Side-chain substitutions in a minibinder for an algal Fe-S protein

A tyrosine, offering both an aromatic ring and a hydrogen-bonding hydroxyl, stands out in a leucine-rich site on the target, an Fe-S metabolism associated domain-containing protein from Chlorophyta. All structures and binding outcomes here come from computation, not experiment.

Target sequence: MARYKQLLFYAAKLPAMPAEQHQAENKVEGCVSQVWVVPELRDDGKIYWTADSDSQLTKGLAALLVLGLSGCSPAEILSLQPGFIEMLGLKQSLTPSRNNGFLNMFLKMQKLTLGLASSASGSN

Starting binder sequence: MSRMELFEEFAEKLLERAKELGMINDRQFEAFYVYVFVIIEAFMEDEEFFRKVMKMVREEIEKLDKKLKALQ

A model of the two together, with the target as the first chain:
Amino acid sequence: MARYKQLLFYAAKLPAMPAEQHQAENKVEGCVSQVWVVPELRDDGKIYWTADSDSQLTKGLAALLVLGLSGCSPAEILSLQPGFIEMLGLKQSLTPSRNNGFLNMFLKMQKLTLGLASSASGSN
Amino acid sequence: MSRMELFEEFAEKLLERAKELGMINDRQFEAFYVYVFVIIEAFMEDEEFFRKVMKMVREEIEKLDKKLKALQ
């Protein structure tokens, strides 16, 4: 599958995550694989992401979200509709199961974004 | 037209509409394009699944077209 190989290619581009970053606060819940997402709010007011997973497929999916959400302001990340992300997960949307790893990773990233935006506001 | 080619036409249309509405940026377009194709490629041989997916994609395009028309 050409697209599956493309996904693995994106997974390979993620830098190795140091073990100390595998923190509970960065772990995505509701995924069958272990997944961590780590944000960095930089001086330009934008968030840059990294991710790791014990599954190459899931790591590739996380890498797509890293690509799409890095270099975005908190407002840009928070404005992206979860319902649209859920629809993109096609087969997960057609089942009664709530096991949608891509959506769960995205929702975690929005939650972390909100926390960073709140902390920056409060630290003034 | 193959199932993959048909899906590609509609998936591109969906993501183009989303970008026109400002719902996604260029990087998100690239990322979501890859994601959608990885998912559908795994199940392309399932005719019932493919039909349900195409219905869902067409309905979403219609929603976004209505939003674009409302902006005119």
């Amino acid at each position: 599958m050409a697209r599956y190989k493309q996904l693995l290619f994106y997974a390979a581009k993620l830098p190795a995550m140091p073990a100390e970053q595998h923190q509970a606060e960065n772990k995505v819940e509701g995924c069958v694989s272990q997944v961590w997402v780590v944000p960095e709010l930089r001086d330009d007011g934008k968030i840059y992401w990294t991710a790791d997973s014990d599954s190459q497929l899931t790591k590739g999916l996380a890498a797509l979200l890293v690509l799409g959400l890095s270099g975005c302001s908190p407002a840009e990340i928070l404005s992206l509709q979860p319902g649209f992300i859920e629809m993109l997960g096609l087969k997960q949307s057609l089942t009664p199961s709530r096991n949608n790893g891509f959506l769960n990773m995205f929702l975690k990233m929005q939650k972390l974004t909100l926390g960073l935006a709140s902390s920056a506001s409060g630290s003034n | 037209m193959s199932r993959m080619e048909l899906f590609e036409e509609f998936a591109e249309k969906l993501l183009e509409r989303a970008k026109e509405l400002g719902m996604i940026n260029d990087r998100q377009f690239e990322a979501f394009y890859v994601y959608v194709f990885v998912i559908i490629e795994a199940f392309m041989e399932d005719e019932e699944f493919f039909r349900k997916v195409m219905k869902m994609v067409r309905e979403e395009i219609e929603k976004l077209d209505k939003k674009l028309k409302a902006l005119q």

The binder has 72 residues in three helices, with helix 2 supplying most of the interface. Each mutant is made from and compared with the incumbent, the best design so far. Substitutions are always in the binder.

Problem 1. What follows from aspartate in place of Ala18 (helix 1) and alanine in place of Glu60 (helix 3)? Solution. Computed binding goes down sharply, and no reliable complex emerges. Ala18 rests on target Phe84, while Glu60 grazes target Phe84 and Met87. A charge against the aromatic ring is plausibly costly, but either substitution could be responsible.

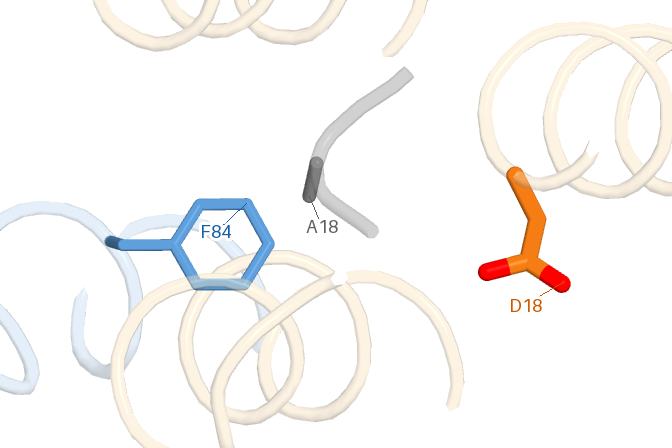
Aspartate in place of Ala18 near target Phe84, overlaid on the incumbent's pose, with the old side chain gray, the new orange and target residues blue. Here and below, any dashes link polar atoms that lie close in one sampled model; the discussion ignores those that don't recur across predictions.

Problem 2. How does helix 2 take valine in place of Glu30 and tryptophan in place of Ile40? Solution. Computed binding drops steeply, leaving the pose uncertain. Glu30 hydrogen-bonds to target Tyr10 and lies against target Leu67. Valine cannot make that bond, though added bulk at position 40, beside target Leu90, may also matter.

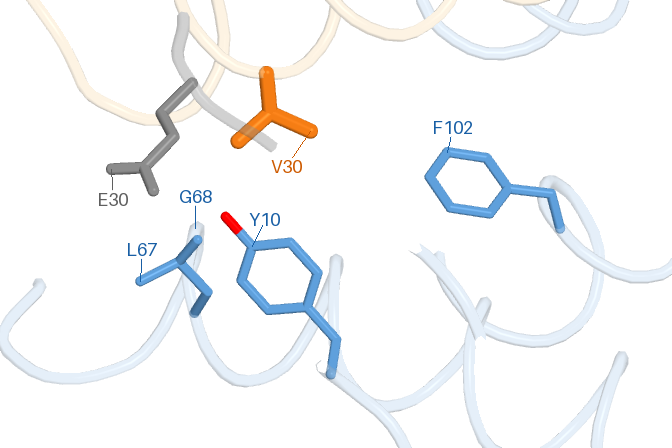
Valine in place of Glu30, overlaid on the incumbent's pose, with target Tyr10 and Leu67.

Problem 3. What about methionine in place of loop residue Ile24, with isoleucine in place of Val34 (helix 2)? Solution. Computed binding goes down. Met24 settles against target Phe84, which Ile24 only brushes, and Ile34 reaches target Tyr10. Other contacts form too, while binder Met56 loses target Met87. More contacts need not mean a better fit.

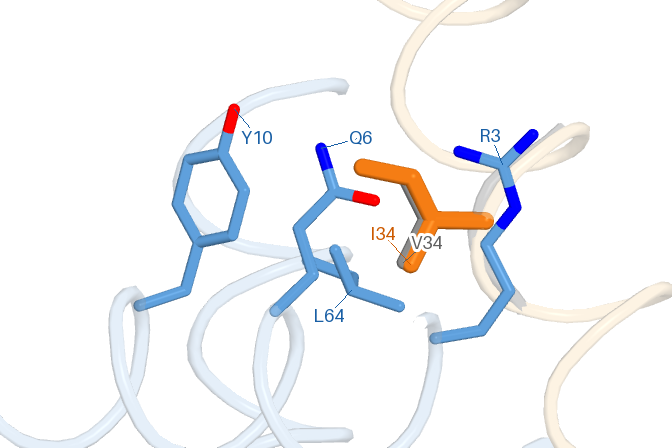
Isoleucine in place of Val34, with target Arg3, Gln6, Tyr10 and Leu64.

Problem 4. What comes of tyrosine in place of Ile24 and valine in place of Ile40? Solution. Computed binding falls a long way, with no dependable pose. Ile24 only skims target Leu80 and Phe84, and Ile40 target Leu90, so these light contacts leave the loss unexplained.

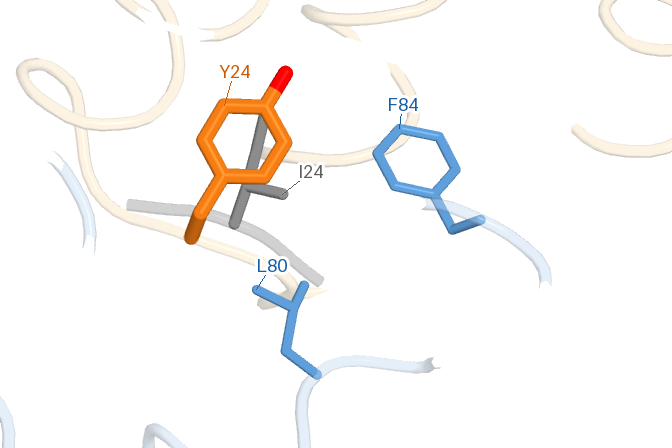
Tyrosine in place of Ile24, overlaid on the incumbent's pose, with target Leu80 and Phe84.

Problem 5. What does isoleucine in place of Val34 do alone? Solution. Computed binding holds about level, and the incumbent stays. The extra carbon reaches target Tyr10 while contacts with target Gln6 and Leu64 persist. This suggests that mutant 3 suffers from Met24, alone or in combination.

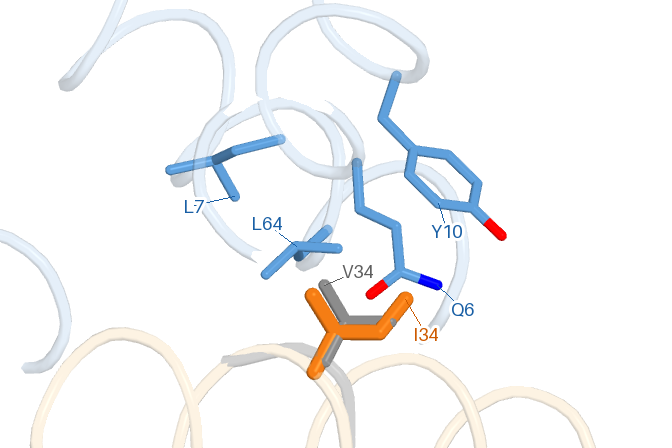
Isoleucine in place of Val34, with target Gln6, Leu7, Tyr10 and Leu64.

Problem 6. How does a mutant fare with isoleucine in place of Leu14 (helix 1) and leucine in place of Glu60? Solution. Its computed binding goes down. Leu14 sits against target Met87, whereas Ile14 merely grazes target Phe84. Binder Met56 also loses that methionine, and Leu60 hardly reaches it. Looser packing there is a likely cause, though neither substitution is isolated.

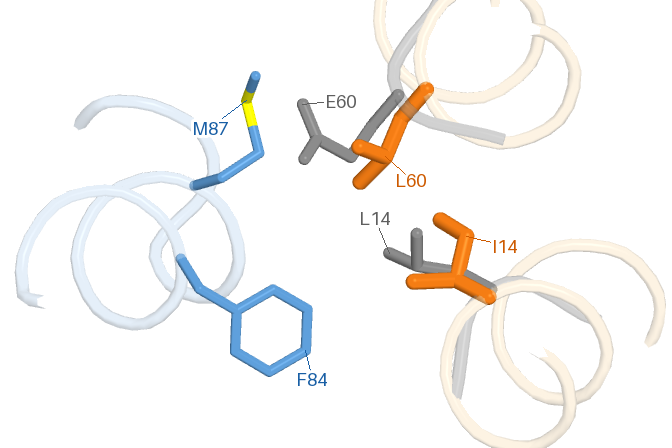
Isoleucine in place of Leu14 and leucine in place of Glu60, with target Phe84 and Met87.

Problem 7. What is the effect of isoleucine in place of Glu41 on helix 2? Solution. Computed binding declines. Glu41 lies against target Met1 and Arg3, but isoleucine keeps only a faint touch on the arginine, and packing loosens elsewhere. A flexible, negative side chain probably suits this positive neighbour better.

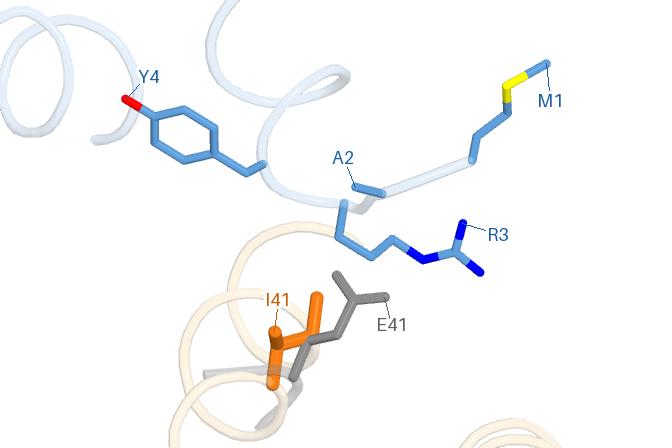
Isoleucine in place of Glu41, with target Met1, Ala2, Arg3 and Tyr4.

Problem 8. What results from glycine in place of Ala18 and leucine in place of Val38 (helix 2)? Solution. Computed binding goes far down. Leu38 keeps target Leu7 but trades target Arg3 for Tyr4. Binder Gly18 and Phe32 both lose target Phe84, and binder Leu14 leaves target Met87. Glycine may loosen helix 1, or leucine may displace helix 2.

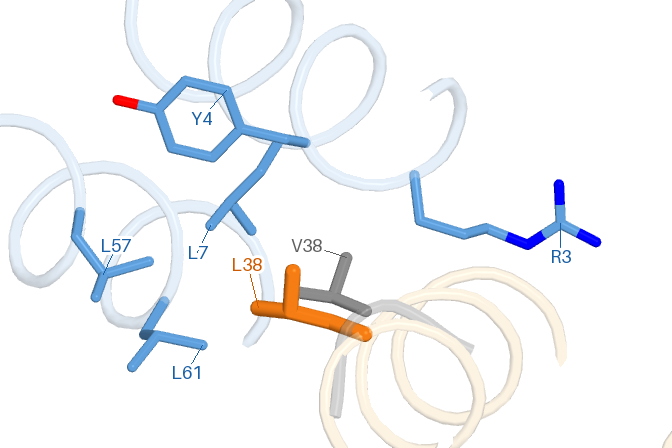
Leucine in place of Val38, with target Arg3, Tyr4 and Leu7.

Problem 9. What happens with tryptophan in place of loop residue Asn25 and isoleucine in place of Tyr35 (helix 2)? Solution. Computed binding plunges, and the binder cannot be placed reliably. Tyr35 nestles among target Leu61, Leu88, Gly89 and Phe102, a space isoleucine probably underfills. Tryptophan could also crowd target Gly68 and Cys72, which Asn25 skims.

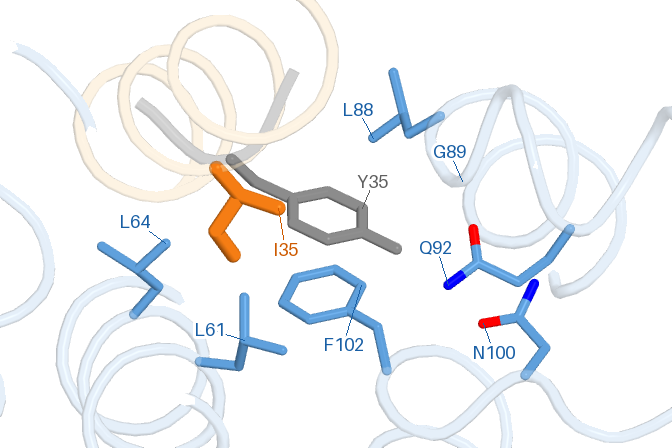
Isoleucine in place of Tyr35, overlaid on the incumbent's pose, with target Leu61, Leu88, Gly89 and Phe102.

Problem 10. What of arginine in place of loop residue Met23 and tryptophan in place of Tyr33 (helix 2)? Solution. The result is a large fall in computed binding. Met23 covers target Phe84, while Arg23 just brushes target Leu80. Either ring at position 33 only grazes target Arg3, so lost nonpolar packing at 23 seems the likelier cause.

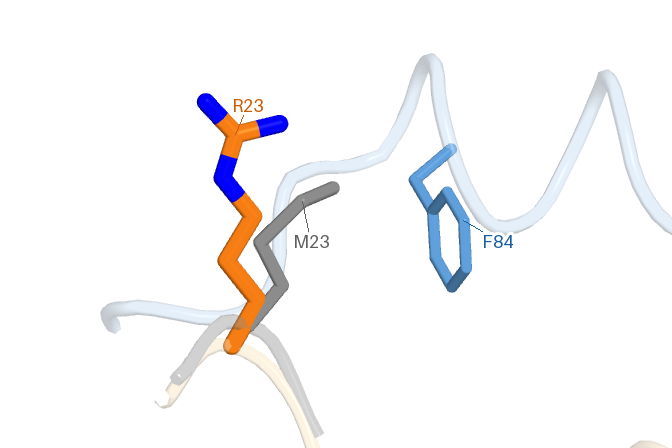
Arginine in place of Met23, with target Phe84.

Problem 11. How does asparagine in place of Leu14 perform? Solution. Computed binding goes down heavily. Leucine's contact with target Met87 vanishes, and asparagine finds no lasting partner. Binder Met56 also leaves that methionine, and binder Val34 leaves target Gln6. As mutant 6 hints, this position seems to need both leucine's shape and its nonpolar character.

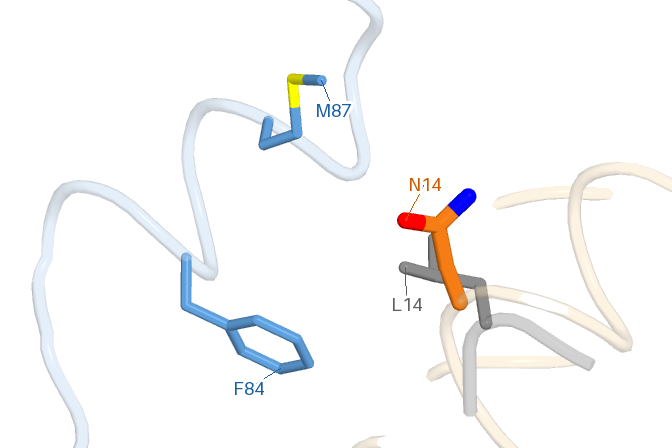
Asparagine in place of Leu14, with target Phe84 and Met87.

Problem 12. What do valine in place of Leu15 (helix 1) and tyrosine in place of Phe37 (helix 2) bring? Solution. They send computed binding far down, without a trustworthy pose. Leu15 lightly touches target Phe84 and Leu88, and Phe37 leans on target Arg3. Valine is a poorer helix former, but the contacts do not settle the cause.

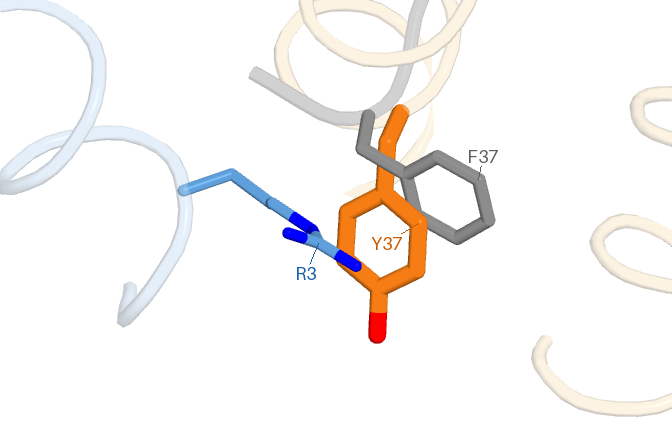
Tyrosine in place of Phe37, with target Arg3.

Problem 13. What follows from tryptophan in place of Glu30? Solution. Computed binding drops sharply, and no convincing complex forms. The bulky ring replaces a carboxylate that accepts a hydrogen bond from target Tyr10 while fitting beside target Leu67. Losing that bond, crowding, or both could explain it.

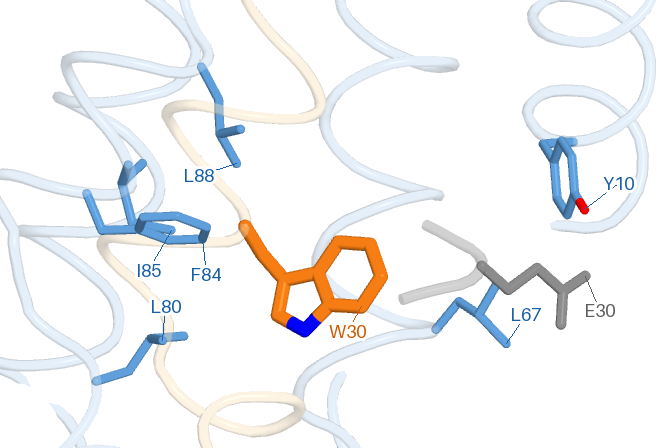
Tryptophan in place of Glu30, overlaid on the incumbent's pose, with target residues including Tyr10 and Leu67.

Problem 14. What does methionine in place of Val36 on helix 2 do? Solution. Computed binding goes up, making this mutant the incumbent. Both side chains rest on target Leu88, so no new partner explains the gain. Flexible methionine may fit that leucine more closely, and it favors helices more than valine does.

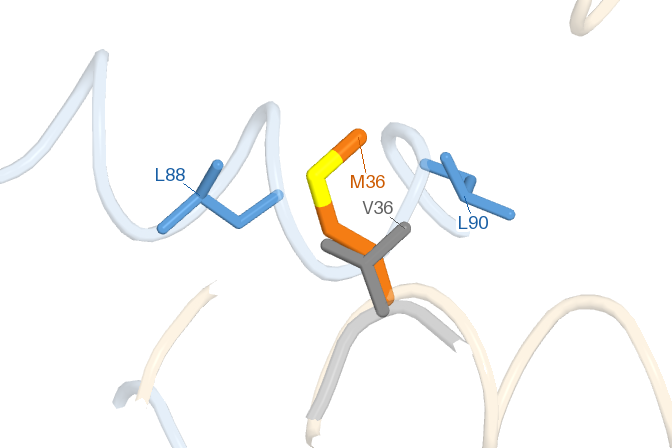
Methionine in place of Val36, with target Leu88 and Leu90.

Problem 15. How does aspartate in place of Glu60 compare? Solution. Computed binding goes down steeply. In the current incumbent, Glu60 lies against target Met87, whereas aspartate makes no stable contact, and packing shifts elsewhere. Since the charge is unchanged, reach appears to matter.

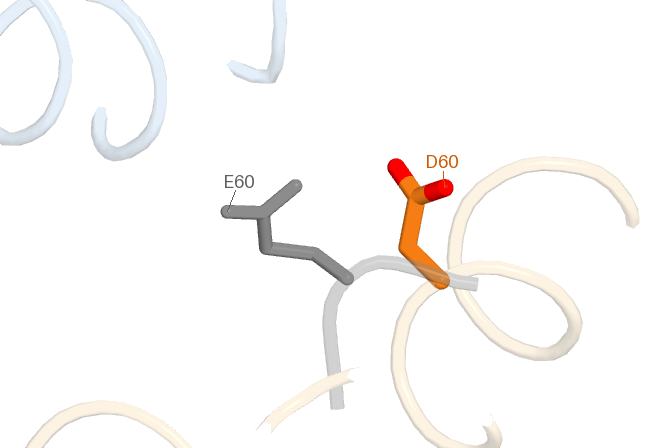
Aspartate in place of Glu60, with the old binder overlaid on the new pose and no target residue near enough to draw.

Problem 16. What comes of phenylalanine in place of Ile40 and tyrosine in place of Phe49 (helix 3)? Solution. Computed binding rises, and both substitutions join Met36 in the incumbent. Position 40 eases away from target Leu90, and position 49 exchanges target Leu90 and Leu94 for Gln92. Tyrosine's hydroxyl may suit that polar loop residue, but the credit cannot be divided.

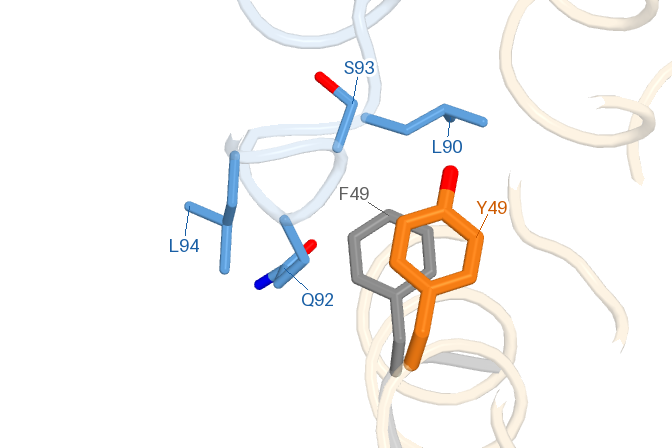
Tyrosine in place of Phe49, with target Leu90, Gln92, Ser93 and Leu94.

Problem 17. How does helix 2 respond to aspartate in place of Glu30 and proline in place of Phe43? Solution. Computed binding falls far. Position 30 loses target Tyr10 and Leu67, position 43 loses target Ser93, and other contacts along the helix slip. Aspartate is probably too short for the hydrogen bond, while proline may distort the helix.

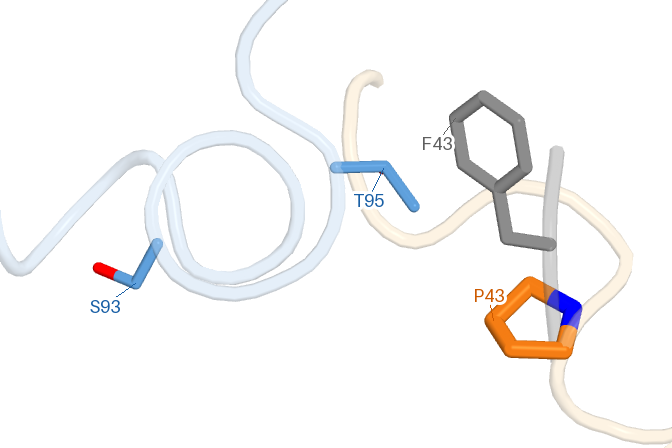
Proline in place of Phe43, with target Ser93 and Thr95.

Problem 18. What about arginine in place of Lys52 on helix 3? Solution. Computed binding is essentially unchanged, so lysine stays. It has no regular partner in the incumbent, and arginine only skims target Lys91, Ser93 and Leu94, consistent with a peripheral position.

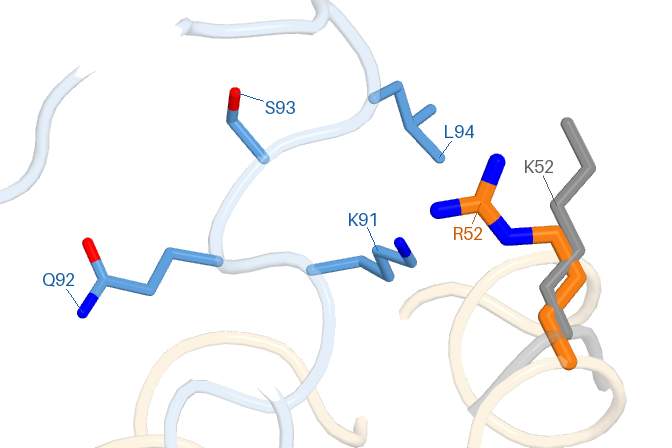
Arginine in place of Lys52, with target Lys91, Gln92, Ser93 and Leu94.

Problem 19. What results from leucine in place of Phe37 and serine in place of Val53 (helix 3)? Solution. Computed binding goes up, and both are kept. Leu37 retains target Arg3, which binder Glu41 now also contacts, while binder Ser53 and Ile39 draw back from target Leu90. The smaller leucine may let the opposite charges approach, though neither substitution is tested alone.

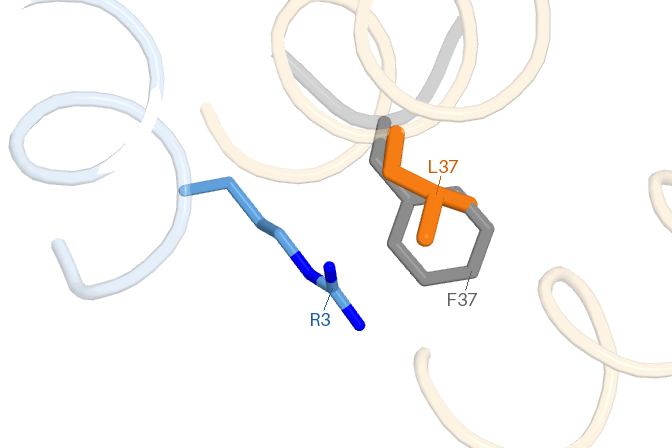
Leucine in place of Phe37, with target Arg3.

Mutant 19 is the best design overall. It carries Met36, Leu37, Phe40, Tyr49 and Ser53, with a confidently predicted interface and computed binding far above the start's.

Final binder sequence: MSRMELFEEFAEKLLERAKELGMINDRQFEAFYVYMLVIFEAFMEDEEYFRKSMKMVREEIEKLDKKLKALQ

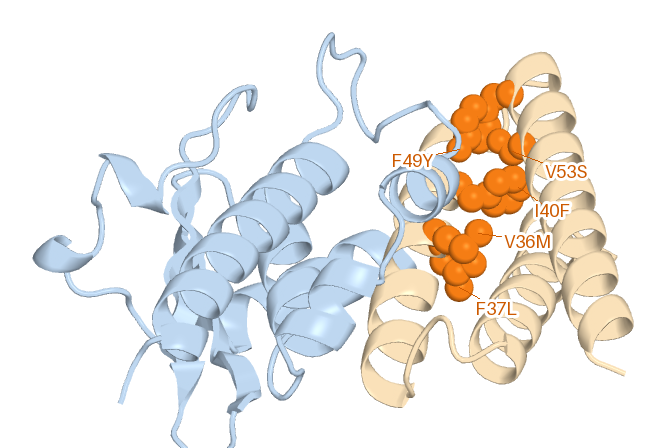
The final complex, with the target pale blue, the binder pale orange and side chains that differ from the start as orange spheres.

The predictions favor a nonpolar centre, with binder Phe32 and Tyr35 against target Leu88 and Phe102, and methionine at 36 alongside. Binder Leu14, Ala18 and Met23 cover target Met87 and Phe84. Around this centre, they favor glutamates: at 30 to hydrogen-bond with target Tyr10, at 60 to reach target Met87, and at 41 to hydrogen-bond with the backbone of target Ala2 and Arg3. That arginine also forms a salt bridge with binder Glu8. Binder Phe40 with Tyr49, and Leu37 with Ser53, are supported only as pairs.

The predictions disfavor asparagine at binder position 14, tryptophan at 30, isoleucine at 41 and aspartate at 60. Less certainly, they argue against charges beside target Phe84, a shorter side chain at binder position 30 and removal of the ring at 35.